The starting design is a nanobody that sits against a bacterial protein, subunit IIB of a PTS sugar transporter from Bacillota.

Target sequence: MKKIVLLCNQGLSTSVLVKNMREVVERNNLDYLVNAYSVDSAPTTAVDADVILLGPQIRYKQKEIQDLFPEKPVGIIDMAVYGMFDGKKVVIQARELMGV

Starting nanobody: QVQLQESGGGLVQAGGSLRLSCAASGYRTSDFTVGWYRQAPGKEREFVAAIRVGKPPKYADSVKGRFTISRDNAKNTVYLQMNSLKPEDTAVYYCAALDGKRYGNLYWGQGTQVTVSS

Folding the sequences together gives this model.
């Protein structure tokens, strides 16, 4: 099971995007767990992540998060993709970052 | 029902030590990633330390060498040993626990005040 962690600048503010991603994961029989957390919790919540995706509003945190987890792929969700809640494109991005 | 309770805060002079406890009910601390966070008035909450079975502990740069996180499985408790305290360490300290095995729920305690006087 692969763990996809989304980080944002507040709690579960991205719930619609996460729901859409989970629907894509379920529909395609992917063994992924998708969760979102406030970026300030990353050192606890992203410890077991296989891929970390940042909401576009916290792009400035990318280096900080990558330094916390040098071995993990870290990406930034495109603003248009995030704003449209495009769960399929974000799952595709996660897969590309994980090399699958 | 998962519940976390911090304790061990108080007033201490600079250079002193305190030991914070995060007691858990409704889960085993060995099954969770547990972290300590702190928030000073007017500041964003910041990471302090985290512990996970099978991984080395992680620390914020500002506390490395002074703070130590540990786990006591018999007491189902995570500790934060804080040495060489500075006035800048004054904050409310929170523990947080992540259930990484099933649903990824994040649980927070109520916080314990640490005040370091100069």
């Amino acid at each position: 099971m692969k763990k996809i962690v989304l980080l944002c600048n507040q709690g579960l503010s991205t719930s619609v995007l996460v729901k859409n991603m989970r629907e894509v994961v379920e529909r395609n029989n992917l063994d992924y767990l998708v969760n979102a957390y406030s970026v300030d919790s990353a050192p606890t919540t992203a410890v077991d992540a296989d891929v970390i995706l940042l909401g576009p509003q916290i792009r400035y945190k990318q280096k900080e998060i990558q330094d916390l987890f040098p071995e993990k792929p870290v990406g930034i969700i495109d603003m248009a993709v995030y704003g449209m809640f495009d769960g399929k494109k974000v799952v595709i991005q996660a897969r590309e970052l994980m090399g699958v | 029902q998962v519940q976390l309770q911090e304790s061990g805060g108080g007033l201490v002079q600079a250079g002193g030590s305190l030991r914070l406890s995060c007691a858990a009910s409704g889960y085993r601390t060995s099954d969770f990633t547990v972290g300590w966070y702190r928030q000073a008035p007017g500041k964003e909450r910041e990471f302090v330390a985290a512990i996970r079975v099978g991984k080395p502990p992680k620390y914020a740069d500002s506390v490395k060498g002074r703070f130590t996180i540990s786990r006591d499985n018999a007491k189902n408790t995570v500790y934060l040993q804080m040495n060489s305290l500075k006035p800048e360490d004054t904050a409310v300290y929170y523990c947080a626990a992540l259930d990484g095995k099933r649903y990824g729920n994040l649980y927070w305690g109520q916080g314990t005040q640490v005040t370091v006087s100069s």

Residues are numbered sequentially along each chain, not by an antibody scheme. Nothing here comes from experiment: structures and binding effects alike are computed predictions.

The nanobody uses its framework as well as its CDR loops. Framework residues Tyr37, Arg45 and Phe47 meet the target's helical stretch from Asp40 to Thr44. In CDR1, Thr33 rests on target Thr44 and Val47. CDR2 pairs Arg52 with target Asp48 and reaches target Leu68 and Phe69 through Lys58. CDR3 lies against the target's Tyr37, Thr44 and Thr45.

Each round applies one or two substitutions to the running best, initially this design, and is compared with it.

## Round 1: position 35

What happens when the binder's Gly35, in CDR1, becomes Asn? Predicted binding is sharply reduced. The glycine only grazes target Thr44, and the variant has no reliable binding pose. Glycine has no side chain, so there may be little room for one here.

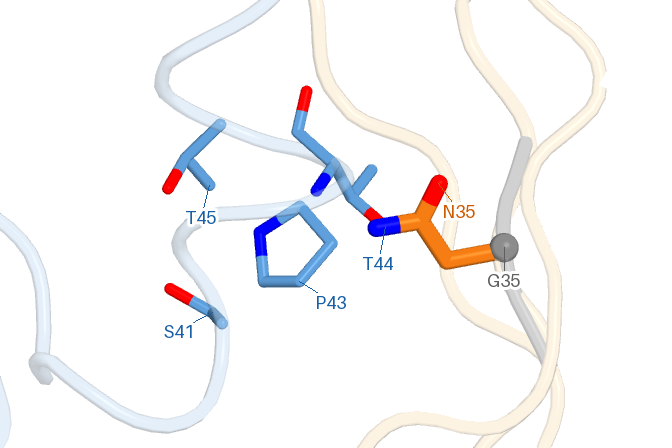
Gly35 to Asn on the earlier pose near target Pro43 and Thr44, with the old side chain gray, the new one orange and target residues blue. Dashes in these pictures mark polar contacts in a single prediction; a bond that most other predictions lack is treated as absent in the text.

## Round 2: position 33

How does Thr33 to Arg fare in CDR1? It brings a large reduction in predicted binding. Threonine fits against target Thr44 and Val47, while the arginine variant cannot be placed with confidence. A long, charged side chain probably suits this compact, partly nonpolar patch poorly.

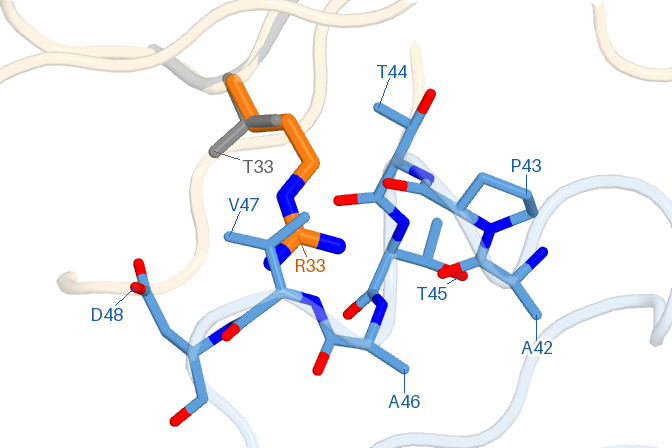
Thr33 to Arg, overlaid on the earlier pose near target Thr44, Val47 and Asp48.

## Round 3: position 35

What about Gly35 to Leu? Predicted binding is greatly reduced, and no dependable pose emerges. A nonpolar side chain fails beside target Thr44 just as a polar one does, which points to size as the problem.

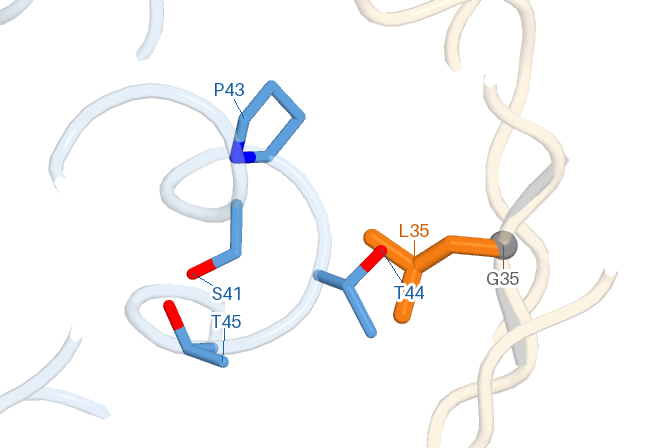
Gly35 to Leu, set on the earlier pose beside target Pro43 and Thr44.

## Round 4: position 102

What does Arg102 to Met do in CDR3? Predicted binding is improved, and this becomes the running best. Arginine only brushes target Leu33, and methionine holds no steady contact. The gains appear next door, where binder Tyr103 now packs against target Val5 and Tyr37 and hydrogen-bonds to the backbone of target Thr45. The benefit may be indirect, through how the loop settles.

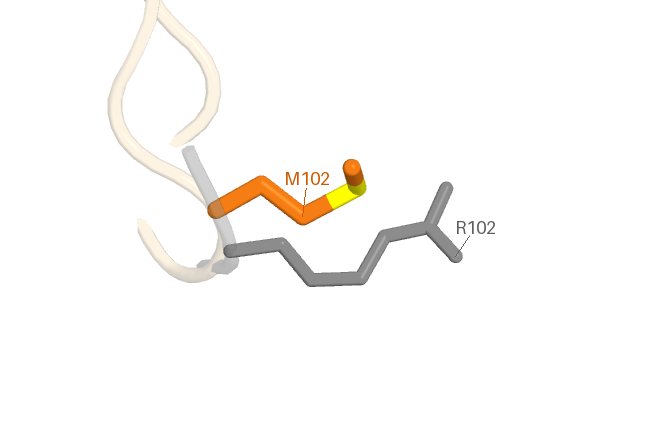
Arg102 to Met, with no target residue close enough to draw.

## Round 5: positions 33 and 52

How does the binder take Thr33 to His together with Arg52 to Asp? Predicted binding is heavily reduced, with no trustworthy pose. Both original residues touch target Val47, and Arg52 forms a salt bridge with target Asp48. Aspartate would put like charges together and histidine may crowd the patch, but their effects cannot be separated.

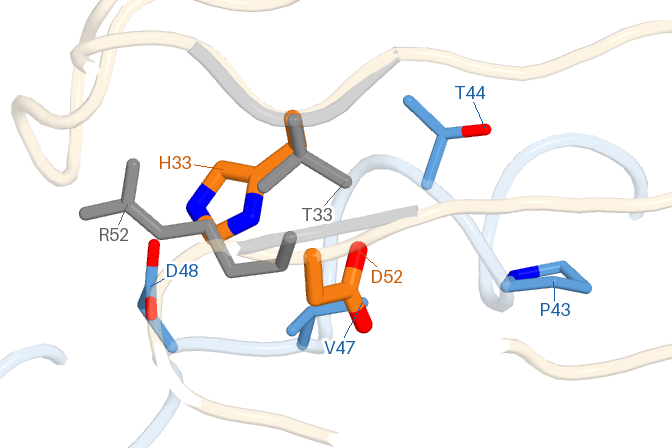
Thr33 to His and Arg52 to Asp on the earlier pose, near target Thr44, Val47 and Asp48.

## Round 6: position 98

What follows from Leu98 to Arg in CDR3? The result is a steep reduction in predicted binding. Leucine lies against target Tyr37 and Thr45, whereas the variant finds no clear pose. Arginine's length and charge are probably hard to accommodate there.

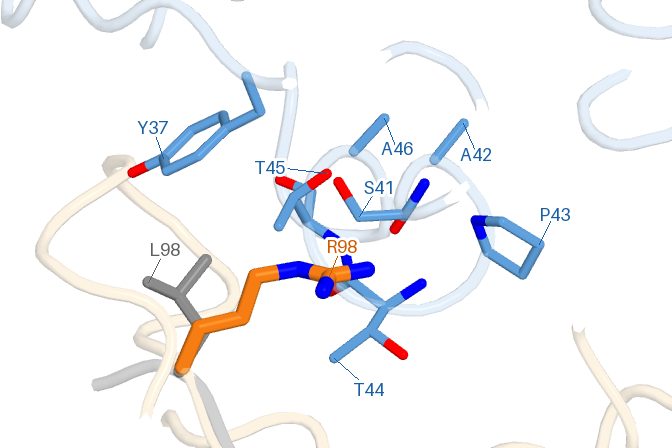
Leu98 to Arg, overlaid on the earlier pose near target Tyr37, Thr44 and Thr45.

## Round 7: positions 100 and 106

What if Gly100 becomes Asp and Leu106 becomes Tyr, both in CDR3? Predicted binding is strongly reduced. In the running best, Gly100 hydrogen-bonds through its backbone to target Lys3, and Leu106 sits on target Thr45. The variant's placement is uncertain. Both substitutions add bulk, and either could be responsible.

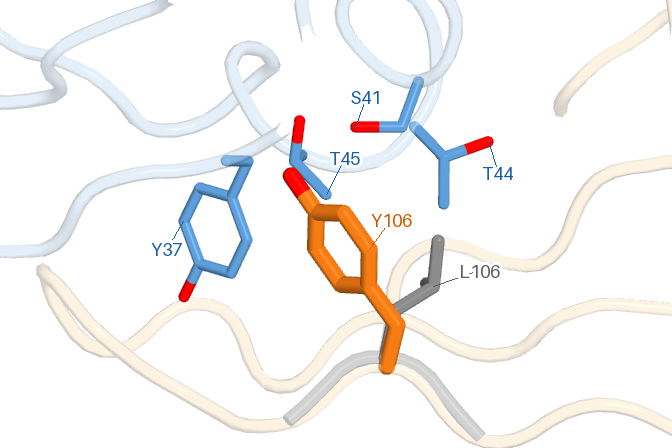
Leu106 to Tyr on the earlier pose, near target Tyr37 and Thr45.

## Round 8: position 106

How does Leu106 to Asn perform? Predicted binding is much reduced, and the pose becomes unreliable. Asparagine is close to leucine in size but polar, suggesting that the contact with target Thr45 needs a nonpolar surface.

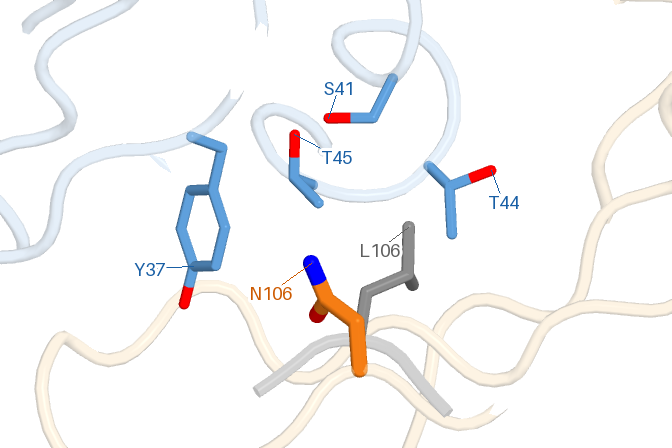
Leu106 to Asn, set on the earlier pose near target Tyr37 and Thr45.

## Round 9: position 52

What is the effect of Arg52 to Gln in CDR2? Predicted binding is reduced. Glutamine hydrogen-bonds to target Asp48 but gives up the salt bridge and the packing on target Val47. Binder Thr33 and Lys55 also leave that valine, and binder Lys58 loses its bond to the backbone of target Leu68. Despite some new CDR3 packing, arginine's reach and charge seem to be missed.

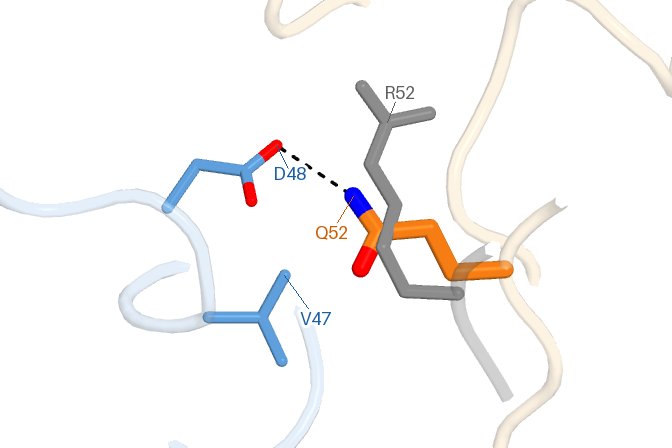
Arg52 to Gln beside target Val47 and Asp48.

## Round 10: position 103

Where does Tyr103 to Leu, in CDR3, leave the design? With reduced predicted binding. Tyrosine spreads across target Lys3, Val5, Asn35, Tyr37 and Asp48 and bonds to the backbone of target Thr45. Leucine, shorter and lacking a hydroxyl, merely skims target Asn35.

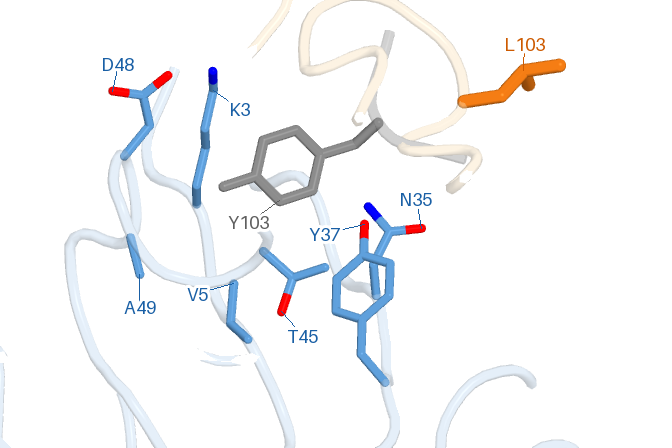
Tyr103 to Leu near target Lys3, Val5, Asn35, Tyr37 and Thr45.

## Round 11: position 98

What comes of Leu98 to Ala? Predicted binding is reduced. Alanine touches target Thr44 and Thr45 but does not reach target Tyr37. Binder Tyr103 leaves target Lys3, Val5 and Asn35 for Arg22, while binder Met102 meets target Leu33. Alanine may be too small to span the site.

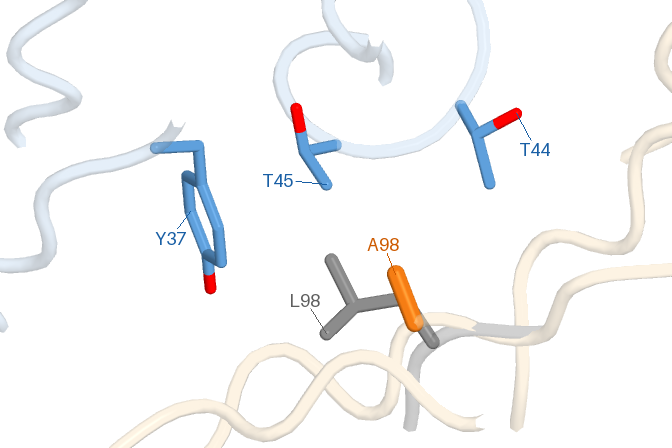
Leu98 to Ala beside target Tyr37, Thr44 and Thr45.

## Round 12: position 103

How does Tyr103 to Phe compare? This substitution leaves predicted binding reduced. The tyrosine's packing and its bond to target Thr45 give way to a backbone hydrogen bond with target Asn35, though binder Leu98 and Leu106 gain some packing. Phenylalanine lacks only the hydroxyl, so that group probably helps seat the ring in this design.

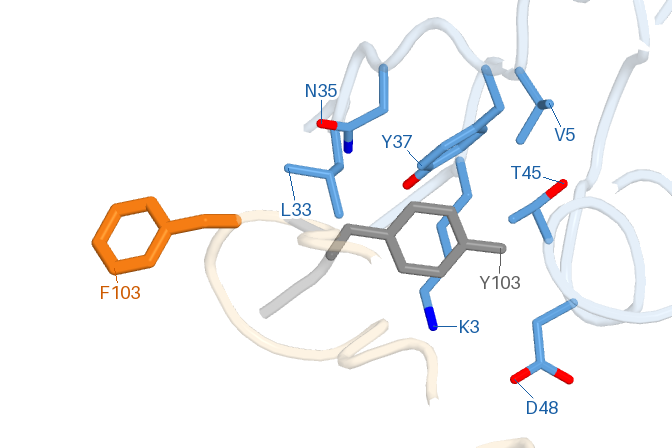
Tyr103 to Phe near target Asn35, Tyr37 and Thr45.

## Round 13: position 106

What does Leu106 to Glu bring? A large reduction in predicted binding, with no convincing pose. Covering target Thr45 with a charged group would probably be costly, in keeping with the asparagine result.

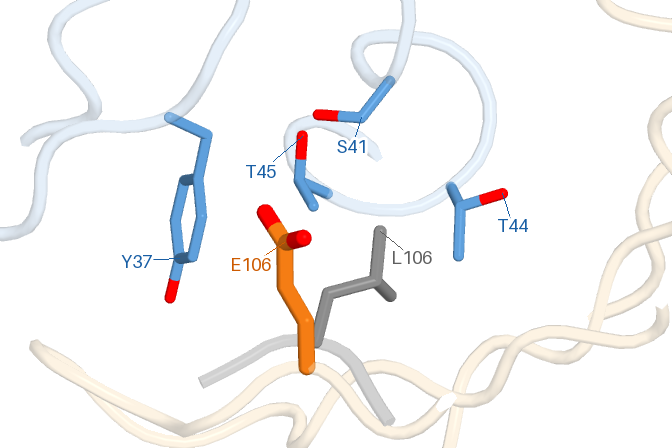
Leu106 to Glu, overlaid on the earlier pose near target Tyr37 and Thr45.

## Round 14: position 100

What happens with Gly100 to Pro? Predicted binding is severely reduced, and the variant cannot be positioned reliably. Proline restricts the backbone and has no amide hydrogen, so it may disrupt the loop shape that lets glycine bond to target Lys3.

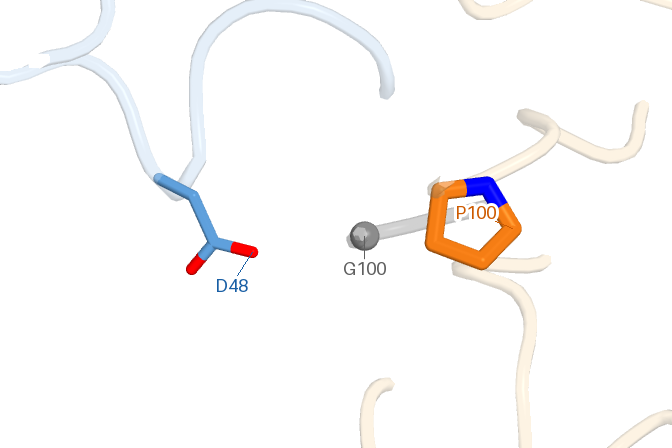
Gly100 to Pro near target Asp48.

## Round 15: positions 98 and 102

How do Leu98 to Asn and Met102 to Leu work together? Predicted binding is improved, and both are carried forward. Asn98 stays on target Thr45 and replaces packing on target Tyr37 with a hydrogen bond. Leu102 lightly touches target Met1 and Leu33.

Elsewhere, binder Leu106 gains contact with target Tyr37, and binder Tyr103 trades its packing on target Lys3, Val5 and Asn35 for a backbone bond to that asparagine. Asn98 plausibly offers leucine's size with added hydrogen bonding, but neither substitution can be credited alone.

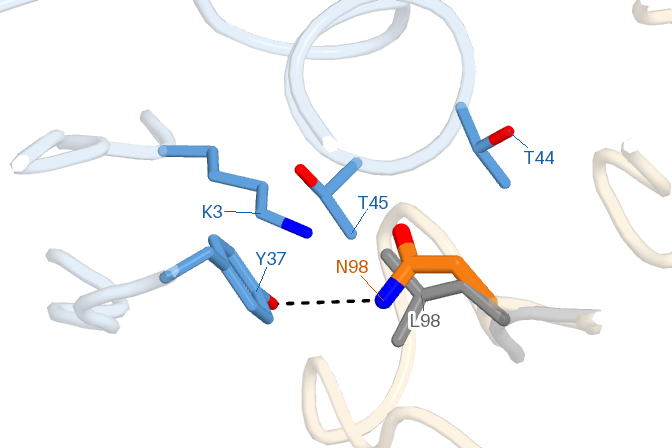
Leu98 to Asn beside target Lys3, Tyr37 and Thr45.

## Round 16: position 33

What changes with Thr33 to Val? Predicted binding is improved, making this the running best. Valine keeps the contacts with target Thr44 and Val47, and binder Asn98 gains a hydrogen bond to target Lys3. Valine has threonine's shape with a methyl in place of the hydroxyl, which likely suits the nonpolar parts of this patch.

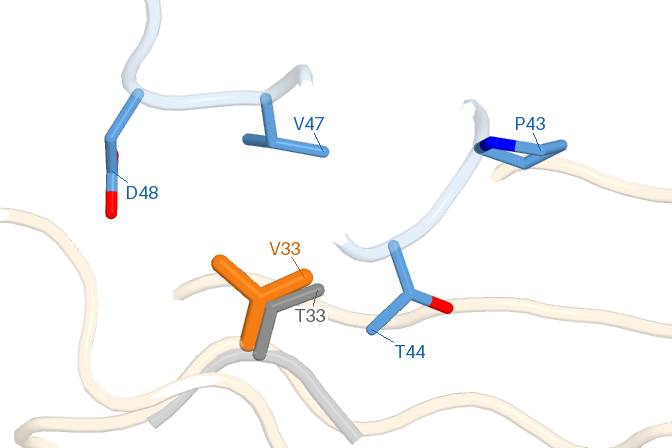
Thr33 to Val beside target Thr44 and Val47.

## Round 17: positions 50 and 52

What about Ala50 to Thr with Arg52 to Ile, both in CDR2? Predicted binding is greatly reduced. Thr50, like alanine, only grazes target Pro43 and Thr44. Ile52 still touches target Val47 but cannot form the salt bridge with target Asp48.

CDR3 shifts too: binder Lys101 and Leu102 gain contacts, while binder Asn98, Tyr103 and Gly104 each lose a hydrogen bond. The missing charge is a plausible cause, though Thr50 may contribute.

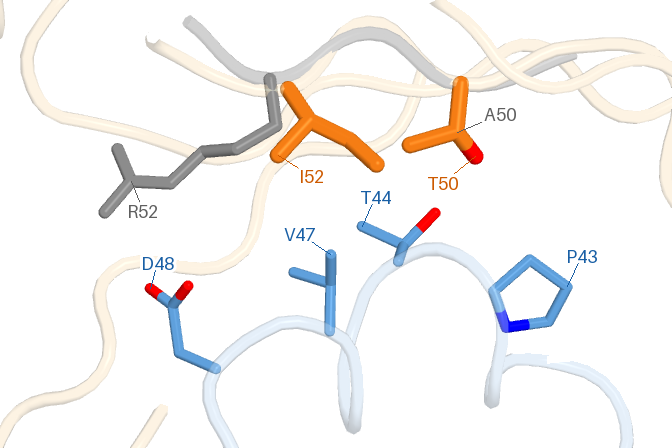
Arg52 to Ile and Ala50 to Thr near target Pro43, Thr44, Val47 and Asp48.

## Round 18: position 35

How does Gly35 to Asn behave in the current running best? Predicted binding is again sharply reduced, with no reliable pose. The intervening substitutions seem to have opened no room beside target Thr44.

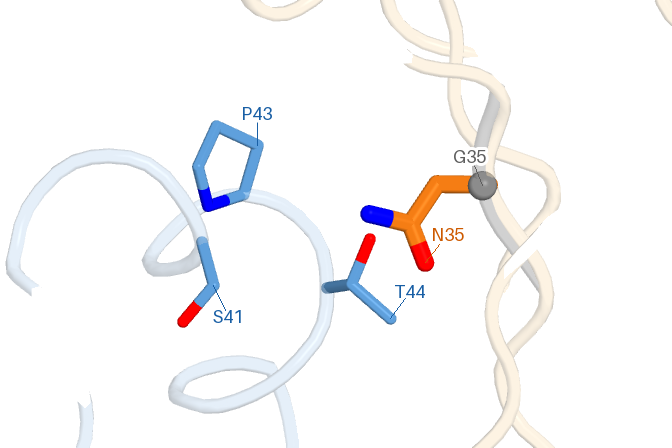
Gly35 to Asn, set on the earlier pose near target Pro43 and Thr44.

## Round 19: positions 33 and 35

What results from Val33 to Gln plus Gly35 to Gln? Predicted binding is heavily reduced, and no credible pose remains. Two longer, polar side chains replace the residues facing target Thr44. Crowding would fit the earlier results at both positions, though their shares are unknown.

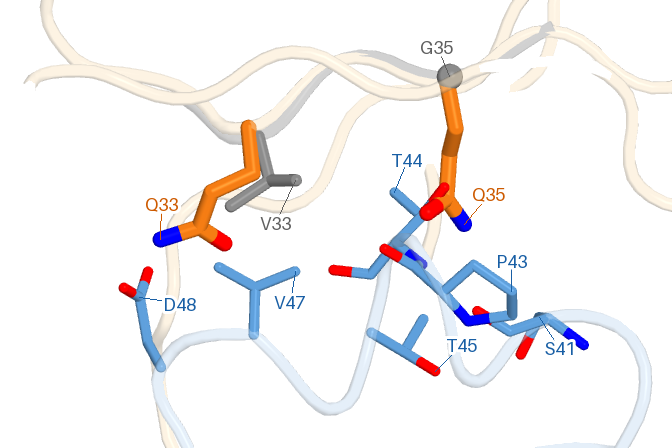
Val33 to Gln and Gly35 to Gln on the earlier pose, near target Thr44 and Val47.

## What the target wants

The best design overall comes from round 16. It carries Thr33 to Val, Leu98 to Asn and Arg102 to Leu (by way of Met). Its predicted binding is greatly improved over the start, and its interface is modelled with confidence.

Final nanobody: QVQLQESGGGLVQAGGSLRLSCAASGYRTSDFVVGWYRQAPGKEREFVAAIRVGKPPKYADSVKGRFTISRDNAKNTVYLQMNSLKPEDTAVYYCAANDGKLYGNLYWGQGTQVTVSS

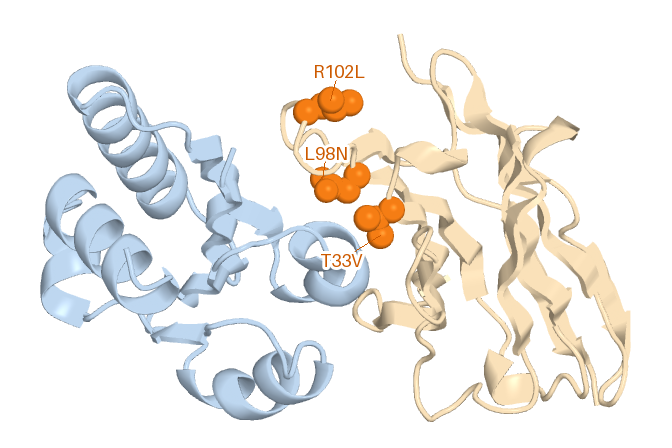
The final complex, with the target pale blue, the binder pale orange and side chains that differ from the start as orange spheres.

The predictions favor a close fit around target Thr44 and Val47, with glycine at binder position 35 and a compact, nonpolar valine at 33. Beside them, binder Arg52 supplies a long, positive partner for target Asp48. The binder's Tyr37, Arg45, Phe47, Lys55 and Lys58 also carry the interface, as does Lys101 with its salt bridge to target Asp50, but none of these is tested by substitution.

In CDR3, the predictions favor a medium-sized residue at 98, where asparagine bonds to target Lys3 and Tyr37, along with flexible glycine at 100 and nonpolar leucine at 106. Uncharged residues at 102 feature in the better designs despite little direct contact. Tyrosine outperforms leucine and phenylalanine at 103, although that comparison predates the final loop arrangement, where it and Gly104 bond to the target through their backbones.

The changes to avoid, by these predictions, are added bulk at binder positions 33 and 35, loss of the positive charge at 52, arginine or alanine at 98, proline at 100, and polar or charged replacements at 106.